The target is a DUF465 domain-containing protein from Chloracidobacterium, and the sequence shown may be just one domain of it.

Target sequence: MSLATLEALRQQLFQTHAEYRSLVREHQRAEARLQEILALSHPRPDEIEESALLKRRKLYLKDRMEEILRRHQVEVAV

The site is a helical surface where small hydrophobic patches lie among many charged and polar side chains. The binder is a nanobody of 118 residues.

Starting design: QGQLVESGGGLVQPGGSLRLSCADAGDFFDIFTMAWYRQAPGKERELVARILTSGFTIYADFVKGRFTISRDNAKSTLYLQMNSLKPEDTAMYYCARRLFEDEPYDYWGQGTRVTVSA

Predicted complex (target, then binder):
Amino acid sequence: MSLATLEALRQQLFQTHAEYRSLVREHQRAEARLQEILALSHPRPDEIEESALLKRRKLYLKDRMEEILRRHQVEVAV
Amino acid sequence: QGQLVESGGGLVQPGGSLRLSCADAGDFFDIFTMAWYRQAPGKERELVARILTSGFTIYADFVKGRFTISRDNAKSTLYLQMNSLKPEDTAMYYCARRLFEDEPYDYWGQGTRVTVSA
Repeated sequence: MSLATLEALRQQLFQTHAEYRSLVREHQRAEARLQEILALSHPRPDEIEESALLKRRKLYLKDRMEEILRRHQVEVAV
Repeated sequence: QGQLVESGGGLVQPGGSLRLSCADAGDFFDIFTMAWYRQAPGKERELVARILTSGFTIYADFVKGRFTISRDNAKSTLYLQMNSLKPEDTAMYYCARRLFEDEPYDYWGQGTRVTVSA
């Protein structure tokens, strides 16, 4: 699938699919906090632990979003 | 579909300032990471700055506090305030957007030219 087609499908899902919208917004929140921690020169142990949790959270959220995307692609292609 | 239009480029003397704008005609501006890139003739395109959906900013090392990236989600517009301009800053400046940091940018603007010369 082309990048333009992928982006269009994501926009359609964002407009019409409540769970997808929620996953995207949660992912963006986790990403922003992670980038703040990564910018610290001397993160504390609790910040290091938080960064690891955020990385796992982002992976989970992305997997959920990809599942929704794949399901929608199959339904459209049939 | 996204459509990005840069503006604000021009000719300026060393030490001068310019403010670049990038209007996003697409929906849902607030969920995209936005960036400015630049490309001088014969050189590769390079990152200038990124701004996340939270407003958190990331700058290339050569910026050294001279440029400020910002976004106005209500106007669906990205900005780059460029101060203390040097001849080395002469380039085509492009805005770009993407949803995820580990993926290619979805859309690029046409660019706006910045020329810094005495």

All structures and binding changes described here come from computational prediction, not from experiment.

At the outset, the nanobody's CDR1 loop lies against target Phe14, Gln15, Val24, Arg25 and Gln28. CDR2 follows the target helix from Gln28 to Ala39, while CDR3 reaches across target residues including Glu7, Arg10, His27, Lys62 and Met65. Each step mutates the incumbent, the best design so far, and is judged against it.

## Step 1: F100A

F100A, in CDR3, is expected to reduce affinity sharply. Binder Phe100 rests against target Arg10, His27, Lys62 and Met65, where a ring can lie along both the methionine and the aliphatic stems of the basic residues. Alanine keeps only a methyl group, probably too little to span this patch, and the variant cannot be placed reliably on the target. The starting design remains the incumbent.

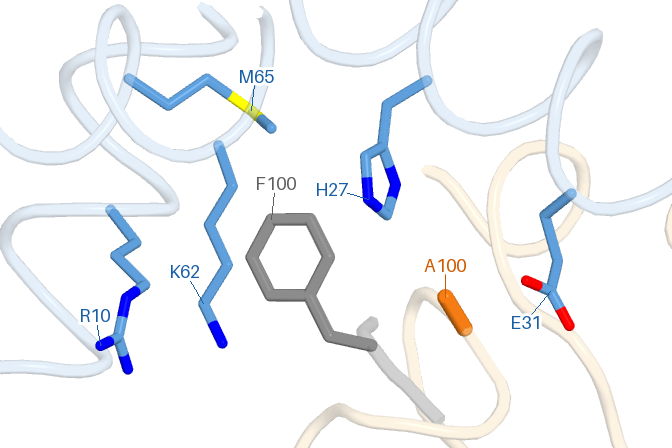
F100A with target Arg10, His27, Glu31, Lys62 and Met65, showing the old side chain in gray, the new in orange and target residues in blue. Each close-up shows one of several predicted models, with close polar atoms joined by dashes; only those that persist from model to model count as bonds in the text.

## Step 2: L52H

With L52H in CDR2, affinity is expected to fall, so leucine stays. Histidine touches target Ala32 and Gln35 just as leucine does, but its polar ring may be a poorer partner for the alanine methyl. Binder Glu101 also ends up near the like charge of target Glu31, which could add a penalty.

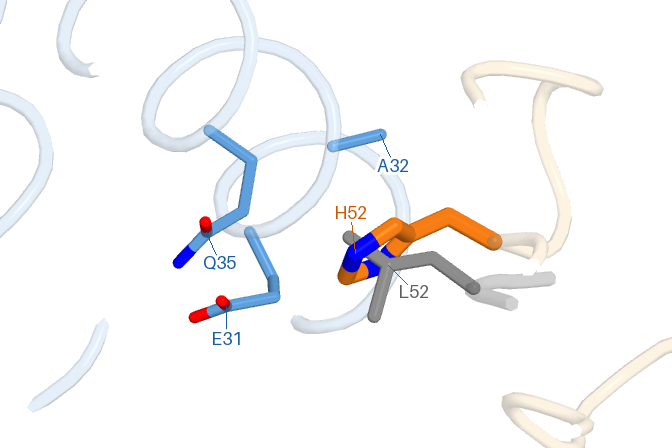
L52H beside target Glu31, Ala32 and Gln35.

## Step 3: R97K

The CDR3 mutation R97K is expected to reduce affinity and is dropped. Binder Arg97 forms a salt bridge with target Glu7, whereas lysine finds no stable partner, despite carrying the same charge. Arginine's longer reach and broader charged group probably matter here. A new hydrogen bond from binder Tyr107 to target Gln11 does not compensate.

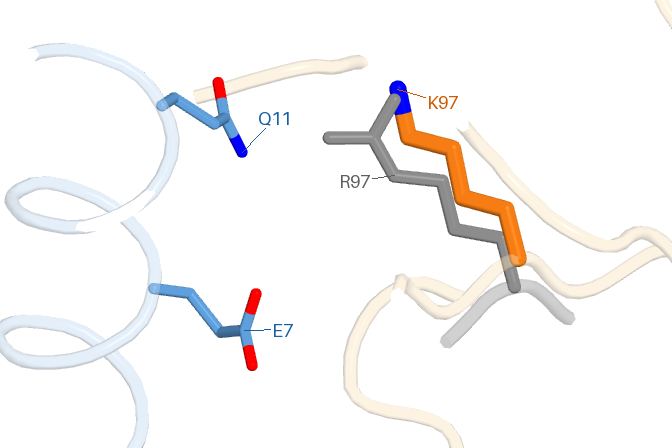
R97K with target Glu7 and Gln11.

## Step 4: L52D/F100L

Together, L52D/F100L bring a large predicted loss of affinity, and neither is kept. No dependable binding geometry emerges. Aspartate would put a charge where binder Leu52 meets target Ala32 and Gln35, while leucine would shrink the side chain facing target His27 and Met65. This step alone cannot apportion the loss.

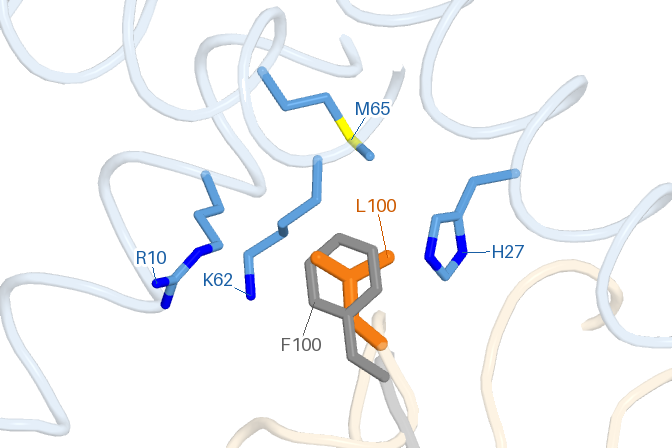
F100L among target Arg10, His27, Lys62 and Met65.

## Step 5: F56L/E101R

The pair F56L/E101R is expected to reduce affinity, leaving the incumbent unchanged. Binder Phe56 covers target Gln35, Glu36 and Ala39, and binder Glu101 lies against target Glu31. Arginine might seem a natural partner for that glutamate, but the variant's placement is too uncertain to show any pairing. Either the lost ring or the reversed charge could be responsible.

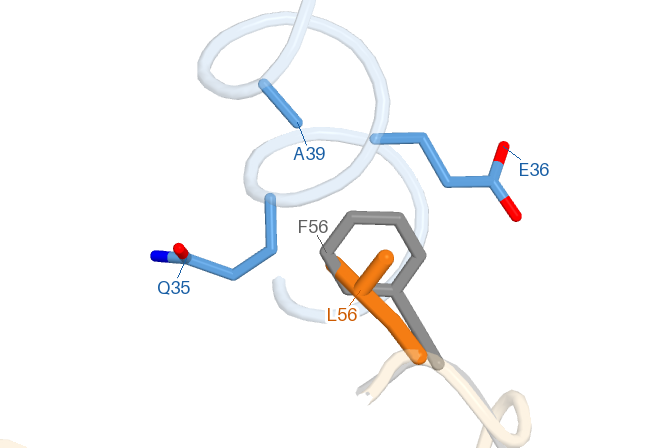
F56L alongside target Gln35, Glu36 and Ala39.

## Step 6: L99I

Predicted affinity drops with L99I in CDR3, so leucine is retained. Both residues hydrogen-bond through their backbone to target Gln28, and the contacts therefore do not explain the difference. Isoleucine branches closer to the backbone, which may suit this loop less well.

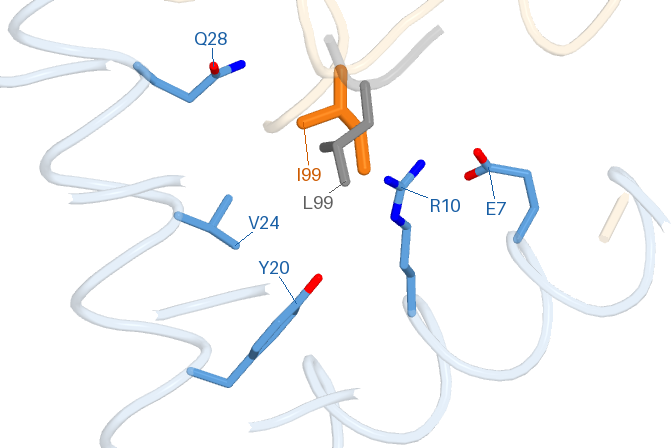
L99I with target Glu7, Arg10, Tyr20, Val24 and Gln28.

## Step 7: F28Y/L99Y

Introducing tyrosines through F28Y/L99Y is expected to reduce affinity, and both are discarded. In CDR1, Phe28 contacts target Phe14 and Gln15, but Tyr28 keeps only Gln15. In CDR3, Tyr99 leans on target Arg10 and gives up the backbone hydrogen bond to Gln28. Either lost interaction could account for the result.

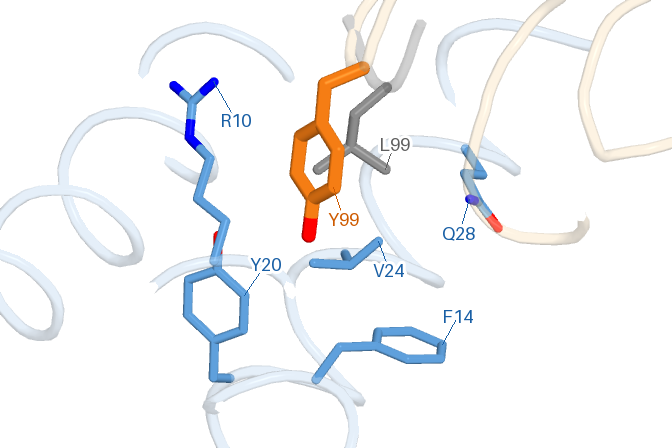
L99Y near target Arg10, Phe14, Tyr20, Val24 and Gln28.

## Step 8: F100L

On its own, F100L is expected to reduce affinity. Leucine holds on to target His27 and Met65 but no longer reaches Arg10 or Lys62, suggesting that it replaces only part of the ring's surface. Binder Leu52 gains contact with target Glu31, and binder Leu99 with target Val24. However, binder Asp30 loses its salt bridge to target Arg25, and binder Glu101 sits near the like-charged target Glu31. The starting design still stands.

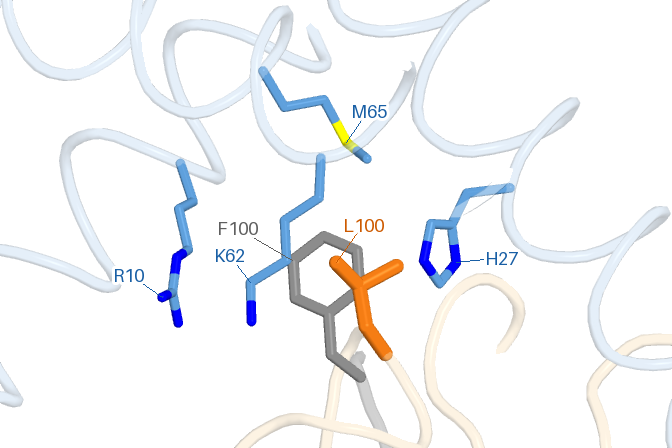
F100L with target Arg10, His27, Lys62 and Met65.

## Step 9: I31L/L52F

Combining mutations in CDR1 and CDR2, I31L/L52F is expected to enhance affinity and becomes the incumbent. Binder Ile31 touches target Phe14 and Val24; Leu31 touches Val24 and Arg25, preserving the backbone hydrogen bond to Gln28. Binder Phe52 presents a broader nonpolar face to the same target Ala32 and Gln35 that leucine meets.

Nearby, binder Phe32 and Leu99 settle against target Phe14, and binder Phe28 reaches target Arg21, although binder Asp106 stops packing against target Glu7. Better hydrophobic coverage is a plausible explanation, but neither mutation can be credited separately.

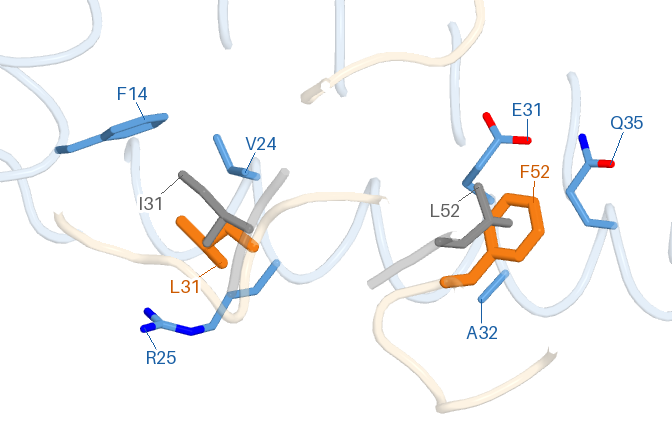
I31L/L52F with target Phe14, Val24, Arg25, Glu31, Ala32 and Gln35.

## Step 10: T53H/F100Q

A steep reduction in affinity is expected from T53H/F100Q, so the incumbent holds. Binder Thr53 normally sits against target Gln28, and Phe100 occupies the patch around target His27 and Met65. The variant has no trustworthy placement. Trading the ring for a polar amide fits the earlier losses at position 100, though the bulkier histidine may contribute.

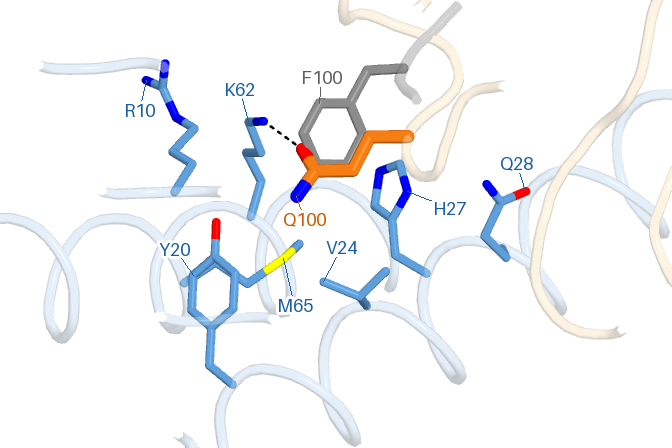
F100Q amid target residues including Arg10, His27, Lys62 and Met65.

## Step 11: L99F

L99F is expected to reduce affinity and is not adopted. Phenylalanine preserves leucine's contacts with target Phe14 and Val24 and its backbone hydrogen bond to Gln28, and even adds Arg10. The contacts offer no clear cause, though the ring may fit this space less comfortably.

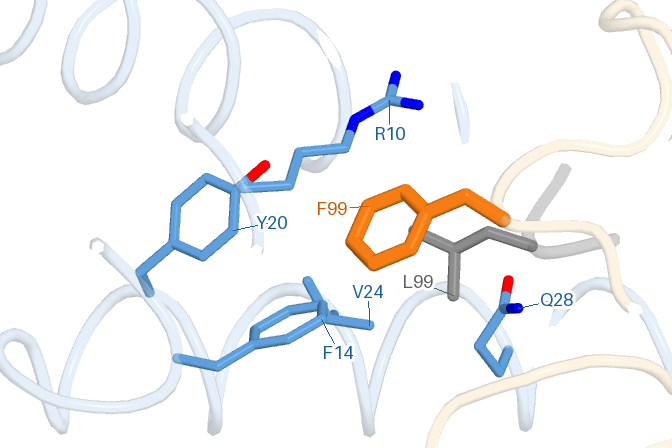
L99F beside target Arg10, Phe14, Tyr20, Val24 and Gln28.

## Step 12: F52R

Modelled affinity falls heavily with F52R, and phenylalanine stays. Its ring covers target Ala32 and Gln35, whereas the arginine variant settles into no convincing complex. Target Glu31 is close by, yet this spot seems to favor a nonpolar partner, consistent with the histidine and aspartate variants.

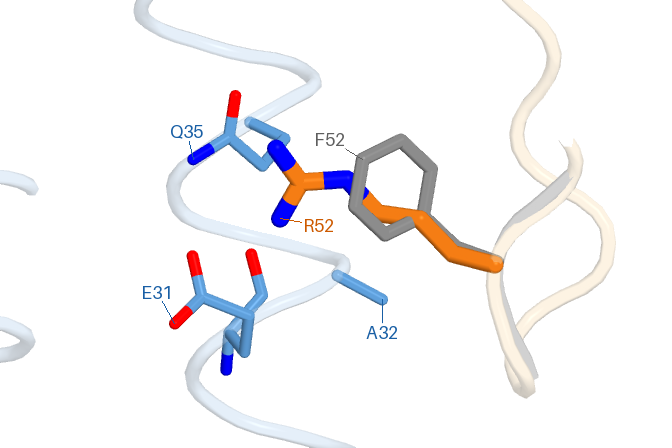
F52R, superimposed on the earlier design's pose, with target Glu31, Ala32 and Gln35.

## Step 13: S54W

In CDR2, S54W is expected to reduce affinity, so serine remains. Binder Ser54 only grazes target Ala32 and Glu36, while tryptophan lies against Gln28 and Arg29. The added packing does not explain the loss; perhaps shielding those polar side chains from water costs more than it returns.

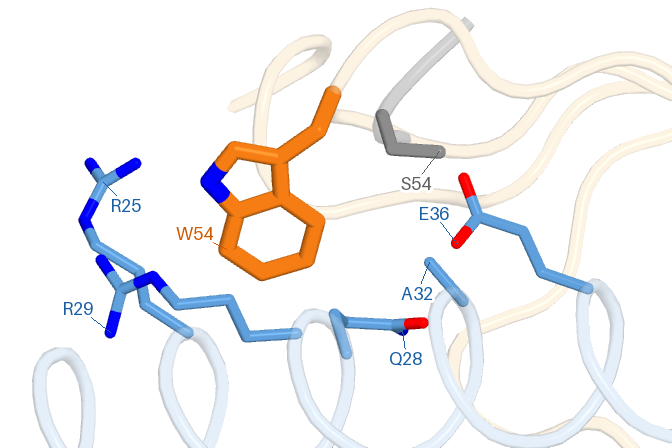
S54W with target Arg25, Gln28, Arg29, Ala32 and Glu36.

## Step 14: F28Y/F100K

For F28Y/F100K, the expected reduction in affinity is large, and the incumbent is unchanged. Binder Phe28 meets target Phe14, Gln15 and Arg21, but the variant's contacts cannot be read with confidence. Lysine at binder position 100 would remove the ring and bring a positive charge near target Arg10 and Lys62. Repulsion is plausible, although the tyrosine's share is unknown.

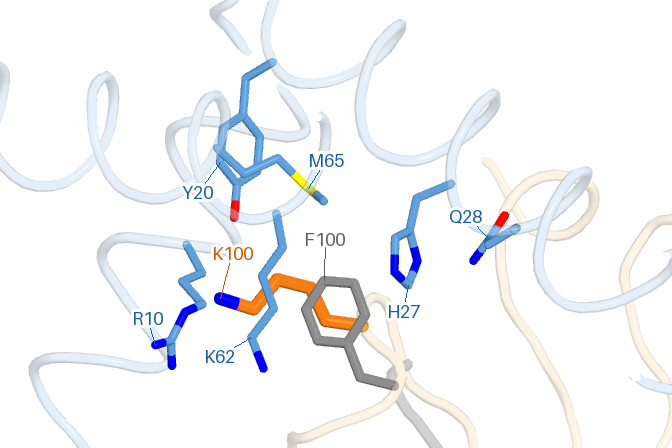
F100K among target residues including Arg10, His27, Lys62 and Met65.

## Step 15: D106T

D106T, in CDR3, is expected to enhance affinity and joins I31L/L52F in the incumbent. Binder Asp106 holds a negative charge close to target Glu7. Neutral threonine packs against that glutamate instead, probably relieving the repulsion. Binder Leu99 also gains contact with target Arg10, while the hydrogen bond from binder Asp27 to target Gln15 disappears.

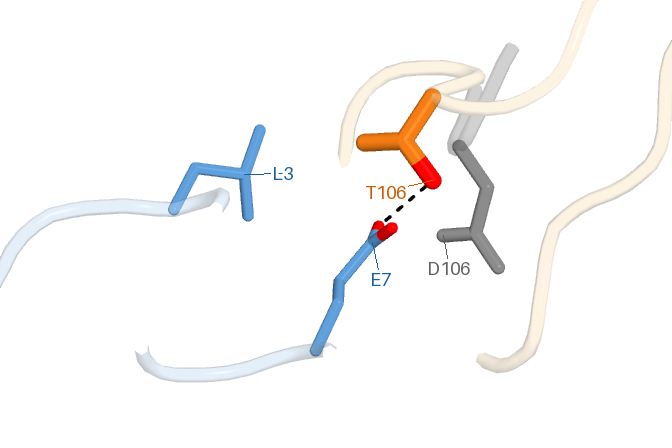
D106T near target Leu3 and Glu7.

## Step 16: L99F

Repeated with Thr106 in place, L99F is expected to reduce affinity greatly, and leucine is kept. Binder Leu99 now touches target Arg10, Phe14 and Val24. Phenylalanine maintains the backbone hydrogen bond to Gln28 but loses Val24 and adds no new partner, which may be why it fares worse than in step 11.

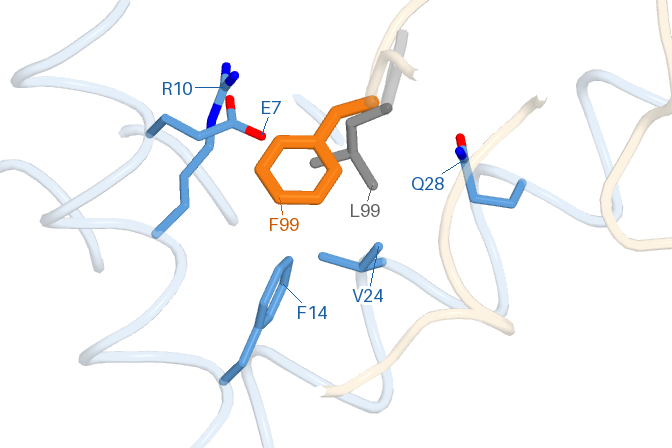
L99F with target Glu7, Arg10, Phe14, Val24 and Gln28.

## Step 17: T57A

The CDR2 mutation T57A is expected to enhance affinity and is carried forward. Neither threonine nor alanine makes lasting contact with the target, and the only other change is that binder Thr106 no longer packs against target Glu7. The contacts leave the gain unexplained, though an indirect effect on loop shape is possible.

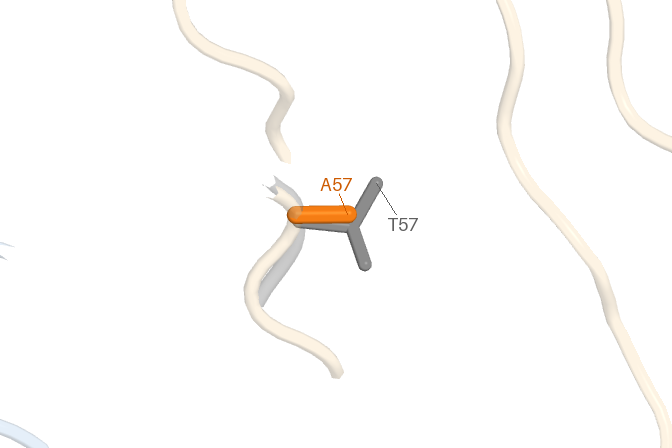
T57A, with no target residue near enough to be drawn.

## What the target wants

The best design overall is I31L/L52F/T57A/D106T, with a confidently modelled interface and much higher expected affinity than the starting nanobody.

Final design: QGQLVESGGGLVQPGGSLRLSCADAGDFFDLFTMAWYRQAPGKERELVARIFTSGFAIYADFVKGRFTISRDNAKSTLYLQMNSLKPEDTAMYYCARRLFEDEPYTYWGQGTRVTVSA

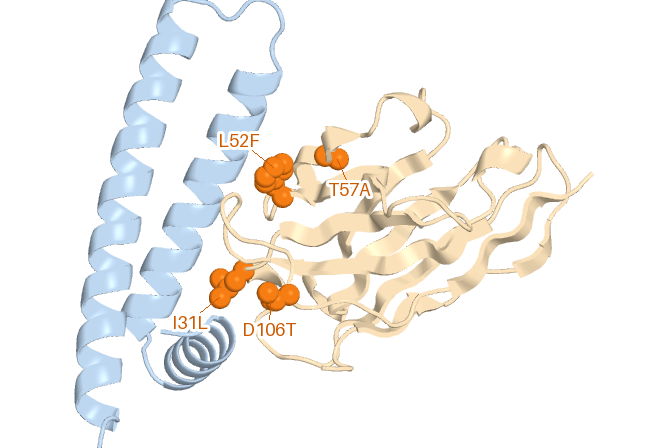
The whole final complex, with the target in pale blue, the binder in pale orange and side chains that differ from the start as orange spheres.

The predictions favor well-fitted hydrophobic side chains along these helices. The clearest case is binder Phe100 against target Arg10, His27, Lys62 and Met65. Binder position 99 prefers leucine, which joins Phe28, Leu31 and Phe32 around target Phe14 in the final model. In CDR2, Phe52 and Phe56 provide nonpolar cover from target Glu31 to Ala39.

Polar interactions complete the final interface. The backbones of binder Leu31 and Leu99 hydrogen-bond to target Gln28, and binder Asp27 again bonds to target Gln15. Binder Asp30, Asp102 and Glu103 pair with target Arg25, Lys62 and Arg10, respectively. Near target Glu7, the predictions favor neutral threonine over aspartate at binder position 106 and arginine over lysine at 97, although neither makes a steady contact in the final model. Alanine is preferred to threonine at 57, away from direct contact.

On this evidence, the changes to avoid in the binder are smaller or polar residues at 100, polar or charged ones at 52, isoleucine or aromatic rings at 99, and tryptophan at 54. Extra contact alone does not ensure higher predicted affinity: the side chain's shape and charge must also suit its patch of the target.